Q: The target is a DUF4332 domain-containing protein from a Candidatus Lokiarchaeota archaeon: MEIIKYLGDLLAEKLDIKPAAARGLLKLGIMDRFGPFKVLNQLNFNDYKEVIQHEVKNRLELLEISNIEAIIEWLINSLVENQSIITLGEV

The starting binder is a nanobody: QVQLVESGGGSVQAGGSLRLSCAASGVIDDILAMGWFRQAPGKQREFVAAIILAGGRTYYADSVKGRFTITRDNAKNTMYLQMDSLKPEDTAVYYCNADDPDLYSEEDNYWGQGTQVTVSS

Predicted complex (target, then binder):
């Protein structure tokens, strides 16, 4: 299971948007920080945390989504609680 | 289901210019980024340039900055690579690449078949 799919599907429910759109937002955040075509299985927990806190937040602001601070905090908590998915993807 | 078709490759003398095109078709609404990679004989494939479709931000390998320009025509769903001041070391097969939300590794991206660029001294 990819952490992007897991968090993206949760975010899609939170924002009431299509799952592909939410997964796309997360991938765009990664692309903003690391450039397009970064090998995703090389990202660690801190990489995902920083992307969510900065680049995903910036993307949500551009979309004029309300309650961004709460959404980012919720995403970070979800990442922390599910960080074993990142380790399993690495194995 | 995305198909990528490159065109515009060819032979040119050093200092010359070429423009590559990559036309995208199929289910293209979810494409997040498009880019160019190149592979010379006996070498690993290397990144050249990319454009993120939402916002249009561009990225370039250091070896091509200032000489290559990536652009996109939204109406034609076509990406271009303008290659100026070409050098013999730019000789390679150039591949178009596209990424979408459900692709999680570079090898799983959509790839074109490649177009040959040859730069003579």
């Amino acid at each position: 299971m990819e952490i992007i799919k897991y968090l993206g599907d949760l975010l899609a429910e939170k924002l009431d948007i299509k799952p592909a759109a939410a997964r796309g937002l997360l991938k765009l955040g990664i692309m903003d920080r690391f450039g397009p075509f970064k090998v995703l299985n090389q990202l660690n927990f801190n990489d995902y945390k920083e992307v969510i806190q900065h680049e995903v937040k910036n993307r949500l602001e551009l979309l004029e989504i309300s309650n961004i601070e709460a959404i980012i905090e919720w995403l970070i908590n979800s990442l922390v609680e599910n960080q074993s998915i990142i380790t399993l993807g690495e194995v | 289901q995305v198909q990528l078709v490159e065109s515009g490759g060819g032979s040119v003398q050093a200092g010359g210019s070429l423009r590559l095109s990559c036309a995208a078709s199929g289910v293209i609404d979810d494409i997040l980024a498009m880019g160019w990679f190149r592979q010379a004989p006996g070498k690993q494939r290397e990144f050249v340039a990319a454009i993120i479709l939402a916002g249009g931000r561009t990225y370039y390998a250091d070896s091509v900055k200032g000489r290559f320009t990536i652009t996109r025509d939204n109406a034609k769903n076509t990406m271009y690579l303008q290659m100026d001041s070409l050098k013999p070391e730019d000789t390679a097969v150039y591949y178009c690449n596209a990424d979408d939300p459900d692709l999680y590794s570079e090898e799983d991206n959509y790839w074109g078949q490649g177009t040959q660029v040859t730069v003579s001294s």

Where do they meet?

A: The binder covers a helical stretch of the target, including R23, K27, L28 and M31, and the following loop with P36 and F37. Every structure and binding effect here is computed rather than measured. Numbering runs sequentially along each chain, without an antibody scheme, and both chains have a G35 and an F37.

Q: Does the D102S variant still hold onto the target as well as before?

A: No, it is predicted to hold on less well. D102 in CDR3 forms a salt bridge with target R23, which the neutral serine only grazes. Backbone hydrogen bonds from binder D100 and L103 to target K27 also disappear.

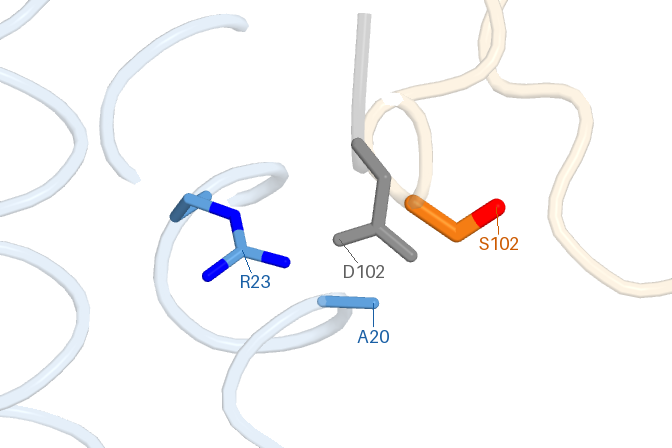
D102S by target A20 and R23, with the old binder laid onto the new pose, the old side chain gray, the new orange and the target's residues blue. Here and below, any dashes link polar atoms that lie close in one sampled model; the text goes by what most predictions agree on, which may be fewer bonds.

Q: Is binding impaired by D102E?

A: Yes, predicted binding is impaired. Glutamate keeps the salt bridge to target R23, so the contacts don't explain the loss. Its extra length may fit less comfortably.

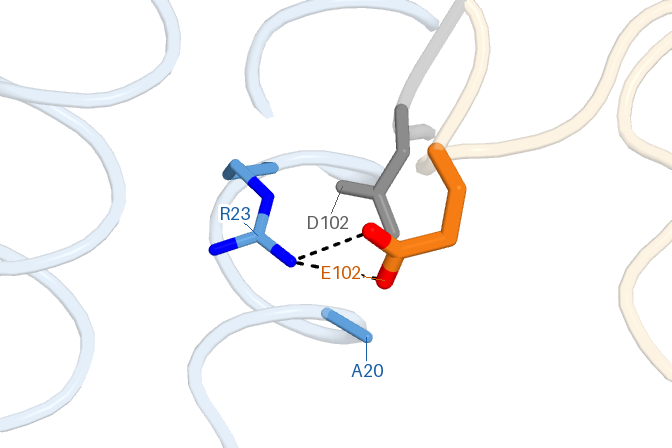
D102E beside target A20 and R23.

Q: Do L32E, D99V and Y104N together reduce affinity?

A: Yes, predicted affinity falls sharply, and no reliable pose emerges. Originally, binder L32 rests against target G24, K27, L28 and M31, D99 pairs with target K27, and Y104 lies against target E2, I4 and L40. Charging a hydrophobic contact, removing a salt bridge or losing the ring could each hurt.

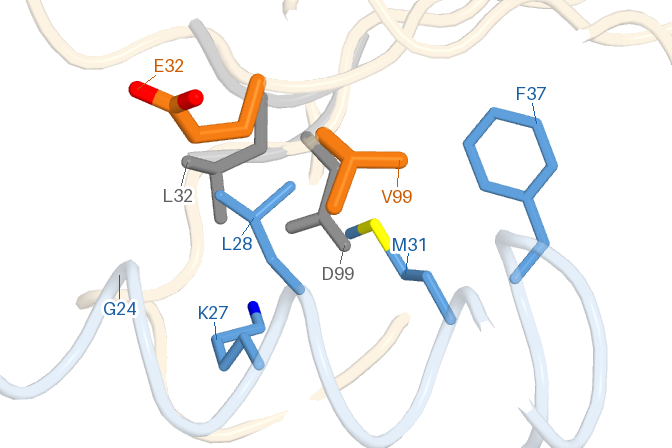
L32E and D99V laid onto the earlier pose, with target G24, K27, L28 and M31.

Q: Is G35S with D102Q likely to hurt the interaction?

A: Yes, it is expected to hurt badly, leaving no dependable pose. Binder G35 in CDR1 only brushes target F37, but serine may crowd that spot, while glutamine lacks the charge D102 offers target R23. Their effects can't be separated.

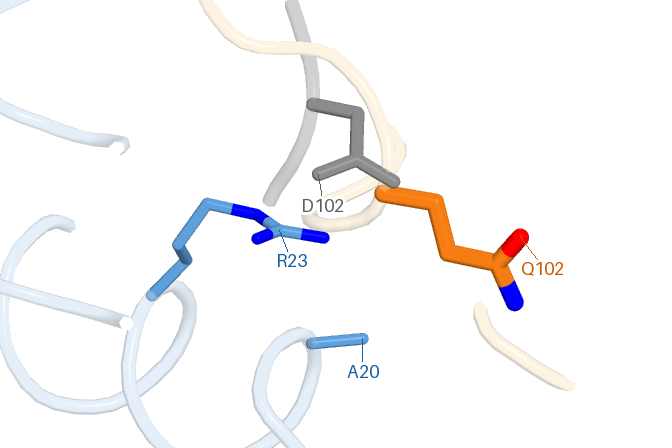
D102Q near target A20 and R23.

Q: Does the variant with A54S and D100T outperform the starting design?

A: Yes, it binds better in the predictions and becomes the best design so far. In CDR2, A54 hydrogen-bonds to target R59 through its backbone, whereas serine can use its hydroxyl. T100 keeps the backbone bond D100 makes to target K27. Either mutation could supply the gain.

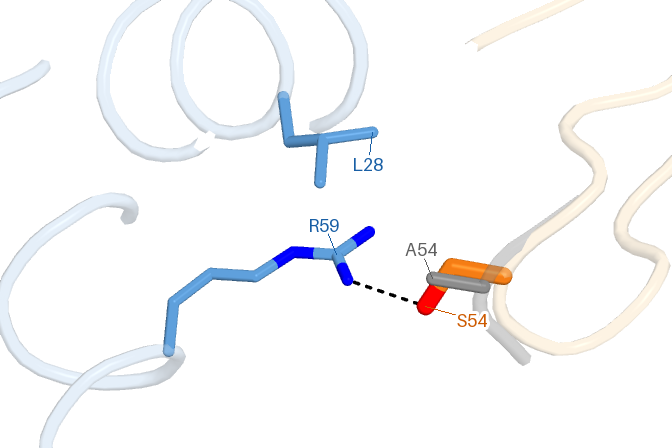
A54S with target L28 and R59.

Q: With Y59W, P101N and N109W added, does the binder hold on as well?

A: Yes, even better by prediction, so all three carry forward. W109 lies against target F37, which N109 hardly reaches. W59 covers target F34, G35 and P36 but gives up tyrosine's hydrogen bond to the target M31 backbone. N101 keeps proline's contact with target A20 but not R23 or G24, and binder D102 loses its salt bridge. Added packing around the target loop may outweigh those losses.

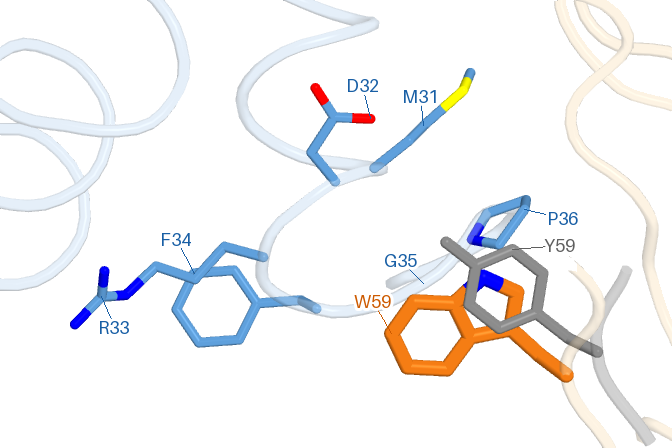
Y59W along target residues M31 to P36.

Q: Is binding impaired by G35L with N97G?

A: Yes, modelled binding is severely impaired. Leucine reaches target P36 and F37, but glycine removes N97's contact with that F37, and binder A50 and D99 lose the ring too. The leucine may displace it from a better seat.

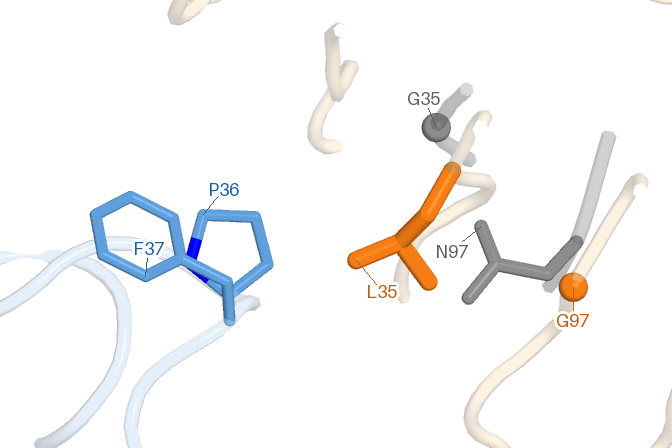
G35L and N97G beside target P36 and F37.

Q: Does G35W alone reduce affinity?

A: Yes, it greatly reduces predicted affinity, with no trustworthy pose. Glycine's faint contact with target F37 probably matters less than the room it leaves, which tryptophan would fill.

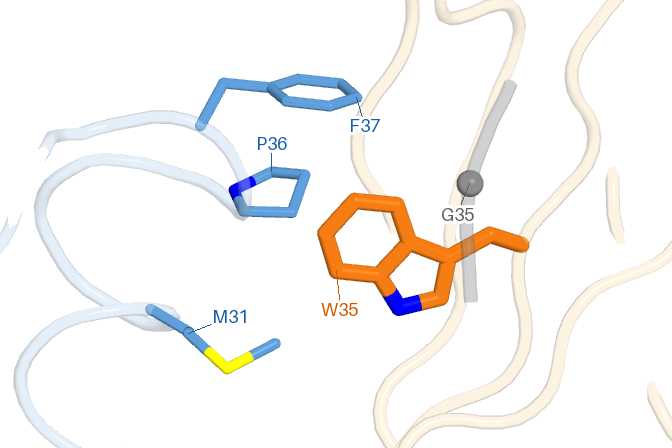
G35W with target M31, P36 and F37.

Q: Is D99W likely to hurt the interaction?

A: Yes, the predicted damage is large, and the pose becomes uncertain. Binder D99 forms a salt bridge with target K27 while nestling against M31 and F37. Tryptophan loses the charge and is probably too bulky there.

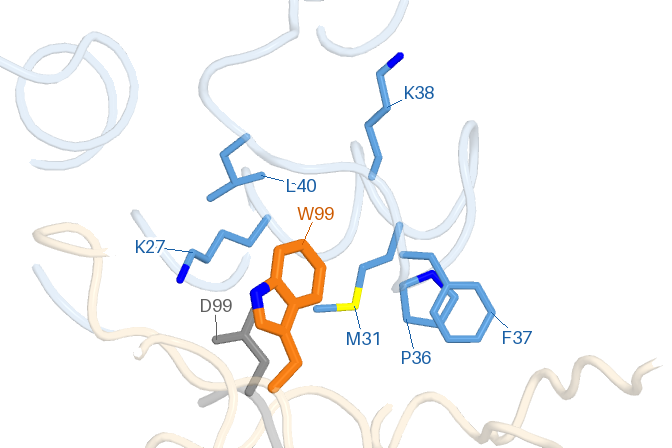
D99W among target K27, M31, F37 and L40.

Q: Does the variant with G35L, S54D and N101S outperform the best design so far?

A: No, its computed binding is far worse. D54 turns a hydrogen bond with target R59 into a salt bridge, and S101 trades packing on target A20 for a backbone hydrogen bond to R23. But as L35 meets target P36 and F37, binder F37, A50 and N97 lose that ring, again suggesting crowding.

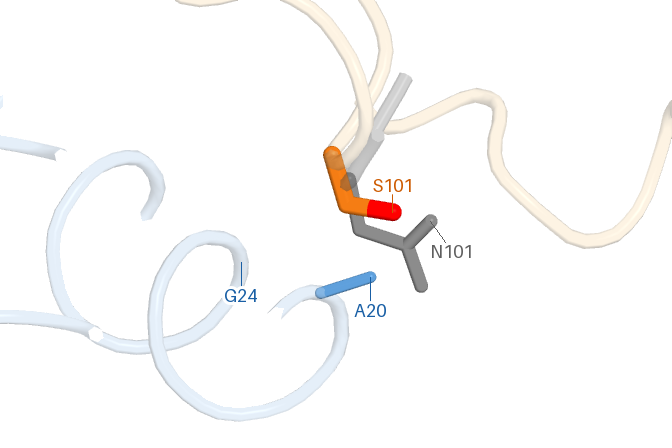
N101S near target A20 and G24.

Q: Does the W59D variant still hold on as well?

A: Yes, about as well in the predictions, and W59 stays. Aspartate loses most of tryptophan's contact with target F34, G35 and P36. New backbone hydrogen bonds, linking binder S54 to target R59 and binder R57 to target M31, may compensate.

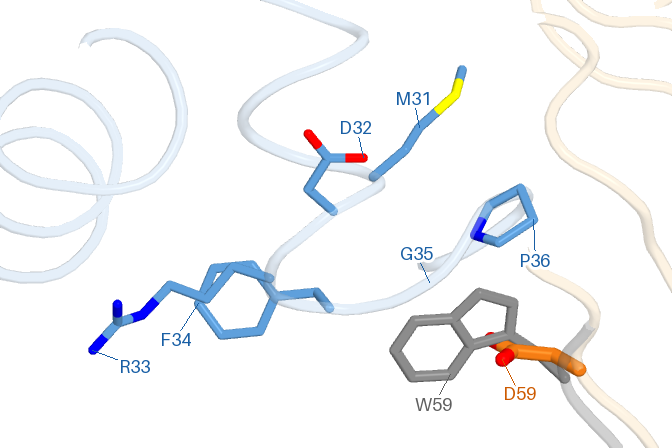
W59D along target residues M31 to P36.

Q: Is binding impaired by N97M?

A: No, predicted binding is preserved, though without a gain, so N97 stays. Both side chains lean on target F37, suggesting that this contact can be made by a polar or a nonpolar residue.

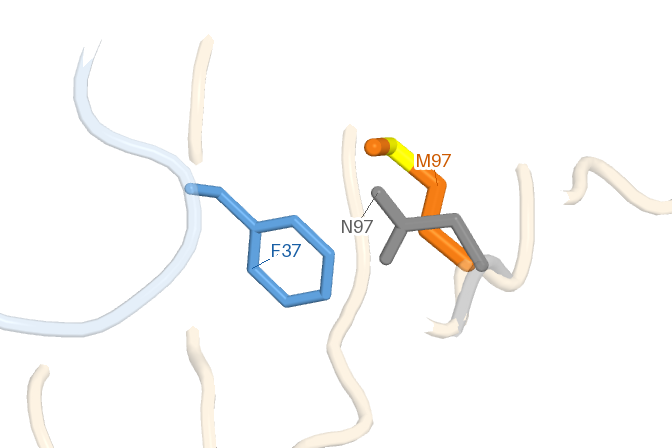
N97M beside target F37.

Q: Does N101P reduce affinity?

A: No, it raises predicted affinity, giving a new best design so far. Asparagine touches target A20, while the restored proline also covers R23 and G24. Binder D102 regains its salt bridge with target R23, and Y104 its contact with target I4. Proline's rigid ring probably helps shape CDR3 for this site.

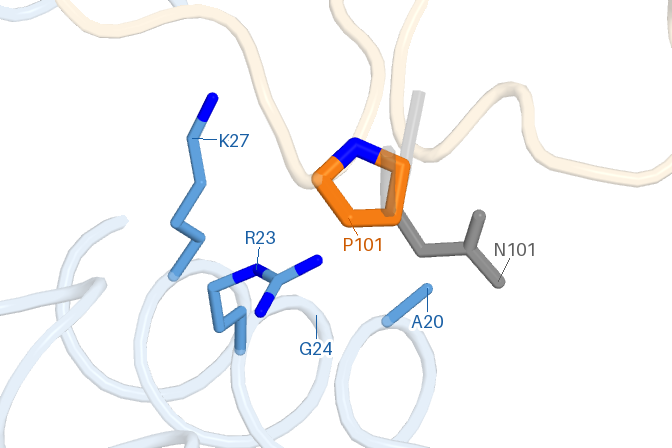
N101P with target A20, R23, G24 and K27.

Q: Are G35Y, D102E and Y104R together likely to hurt?

A: Yes, they are expected to hurt greatly, and no convincing pose remains. Tyrosine adds bulk near target F37, and glutamate lengthens target R23's partner. Arginine replaces a ring lying against target E2, I4 and K5. The first two echo earlier losses, but arginine's share is unknown.

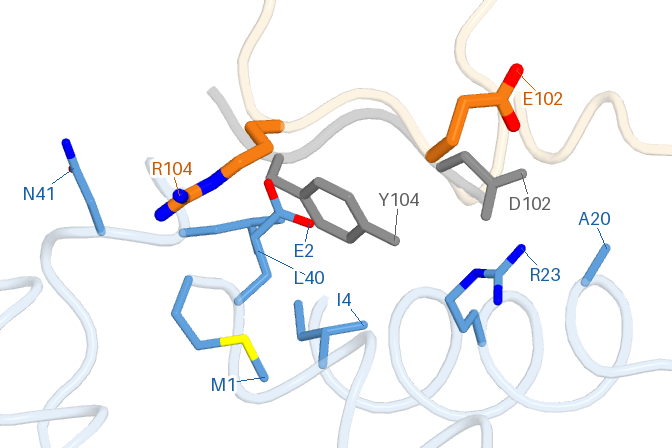
Y104R and D102E with target E2, I4, A20 and R23.

Q: Does the variant with G35F, I52V and R57E outperform the best design so far?

A: No, its predicted binding falls far short. F35 presses on target P36 and F37, while binder A33 loses both and A50 loses the latter. Valine only skims target M31 and P36, where isoleucine fits closely. R57's hydrogen bond to the target D32 backbone gives way to a glutamate near that acidic residue, probably causing repulsion.

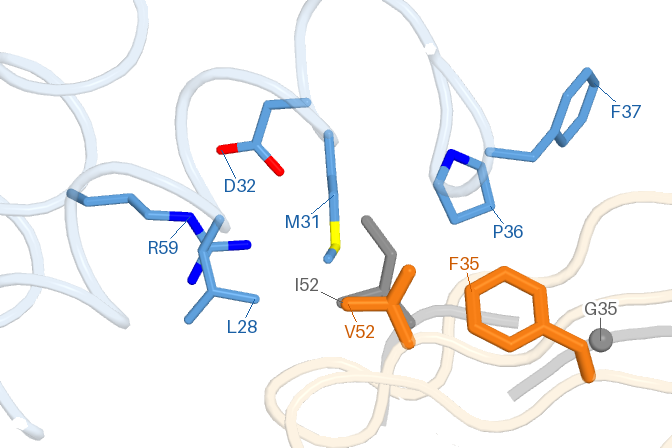
I52V and G35F with target L28, M31, P36 and F37.

Q: Does the D102L variant hold on as well as before?

A: No, its modelled grip is weaker. Leucine is close to aspartate in size but scarcely meets target R23 and cannot form the salt bridge, suggesting that charge matters here.

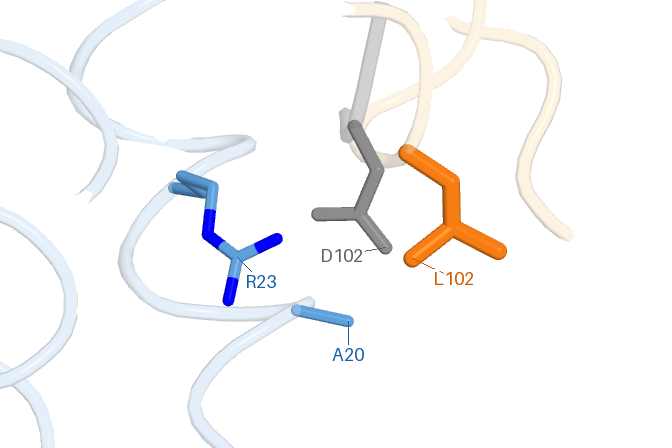
D102L beside target A20 and R23.

Q: Is binding impaired by L32Q, W59I and Y104M?

A: Yes, it is predicted to be impaired. Q32 gains a hydrogen bond to the target G24 backbone but loses leucine's contact with K27. I59 keeps target P36 but not G35, and M104 shifts from target E2, I4 and K5 to M1, I4 and R23. Binder A33 also loses target P36, and P101 loses target R23. Poorer packing overall is a plausible cause.

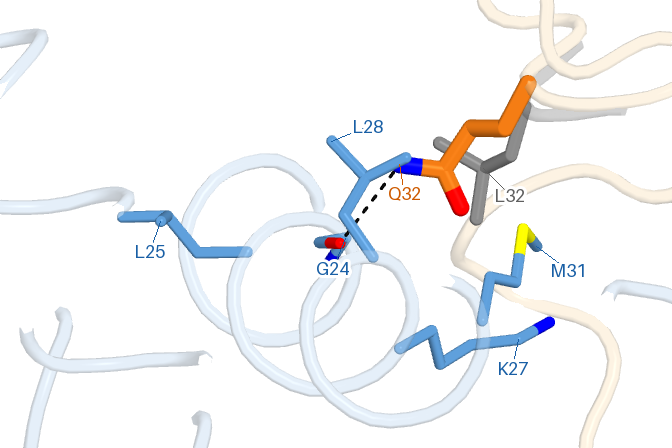
L32Q among target G24, K27, L28 and M31.

Q: Do G35P and D99G reduce affinity?

A: Yes, computed affinity drops steeply, with no settled pose. Glycine removes D99's salt bridge to target K27 and its packing on M31 and F37. Proline at binder position 35 may crowd target F37 or distort the binder's backbone.

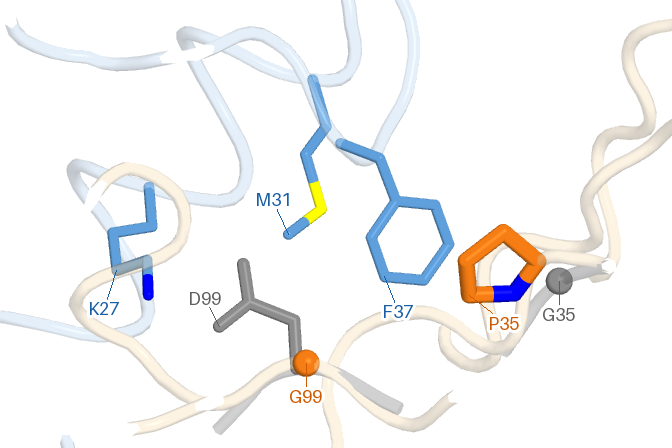
D99G and G35P laid onto the earlier pose, with target K27, M31 and F37.

Q: Which design is best overall?

A: The one carrying A54S, Y59W, D100T and N109W, with P101 restored. It has a confidently modelled interface and is predicted to bind far better than the start: QVQLVESGGGSVQAGGSLRLSCAASGVIDDILAMGWFRQAPGKQREFVAAIILSGGRTWYADSVKGRFTITRDNAKNTMYLQMDSLKPEDTAVYYCNADTPDLYSEEDWYWGQGTQVTVSS

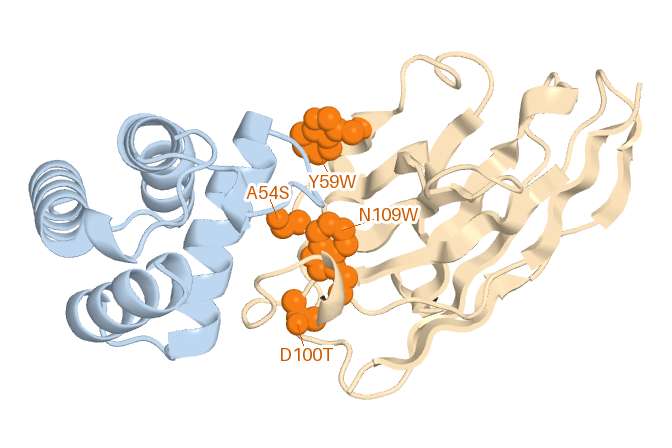
The final complex, with the target pale blue, the binder pale orange and side chains that differ from the start as orange spheres.

Q: What does this target want from a binder?

A: Along the target helix, the predictions favor aspartates at binder positions 99 and 102, paired with target K27 and R23, and proline at 101. The best design also keeps hydrophobic L32 and I52 against target M31, aromatic Y104 by the target's N-terminus, and S54 and R57 hydrogen-bonded to target R59 and D32, though no variant isolates these positions.

Around target F37, the predictions favor an open pocket lined by binder A33, F37, A50, N97, D99 and W109, with glycine at 35 apparently leaving room for the ring. Binder position 97 also accepts methionine, and 59 accepts aspartate.

They disfavor tryptophan at binder position 99, a neutral or longer side chain at 102, and bulk at 35. Every variant replacing that glycine fares far worse, even those where the new side chain gains contacts, although only G35W shows the effect alone.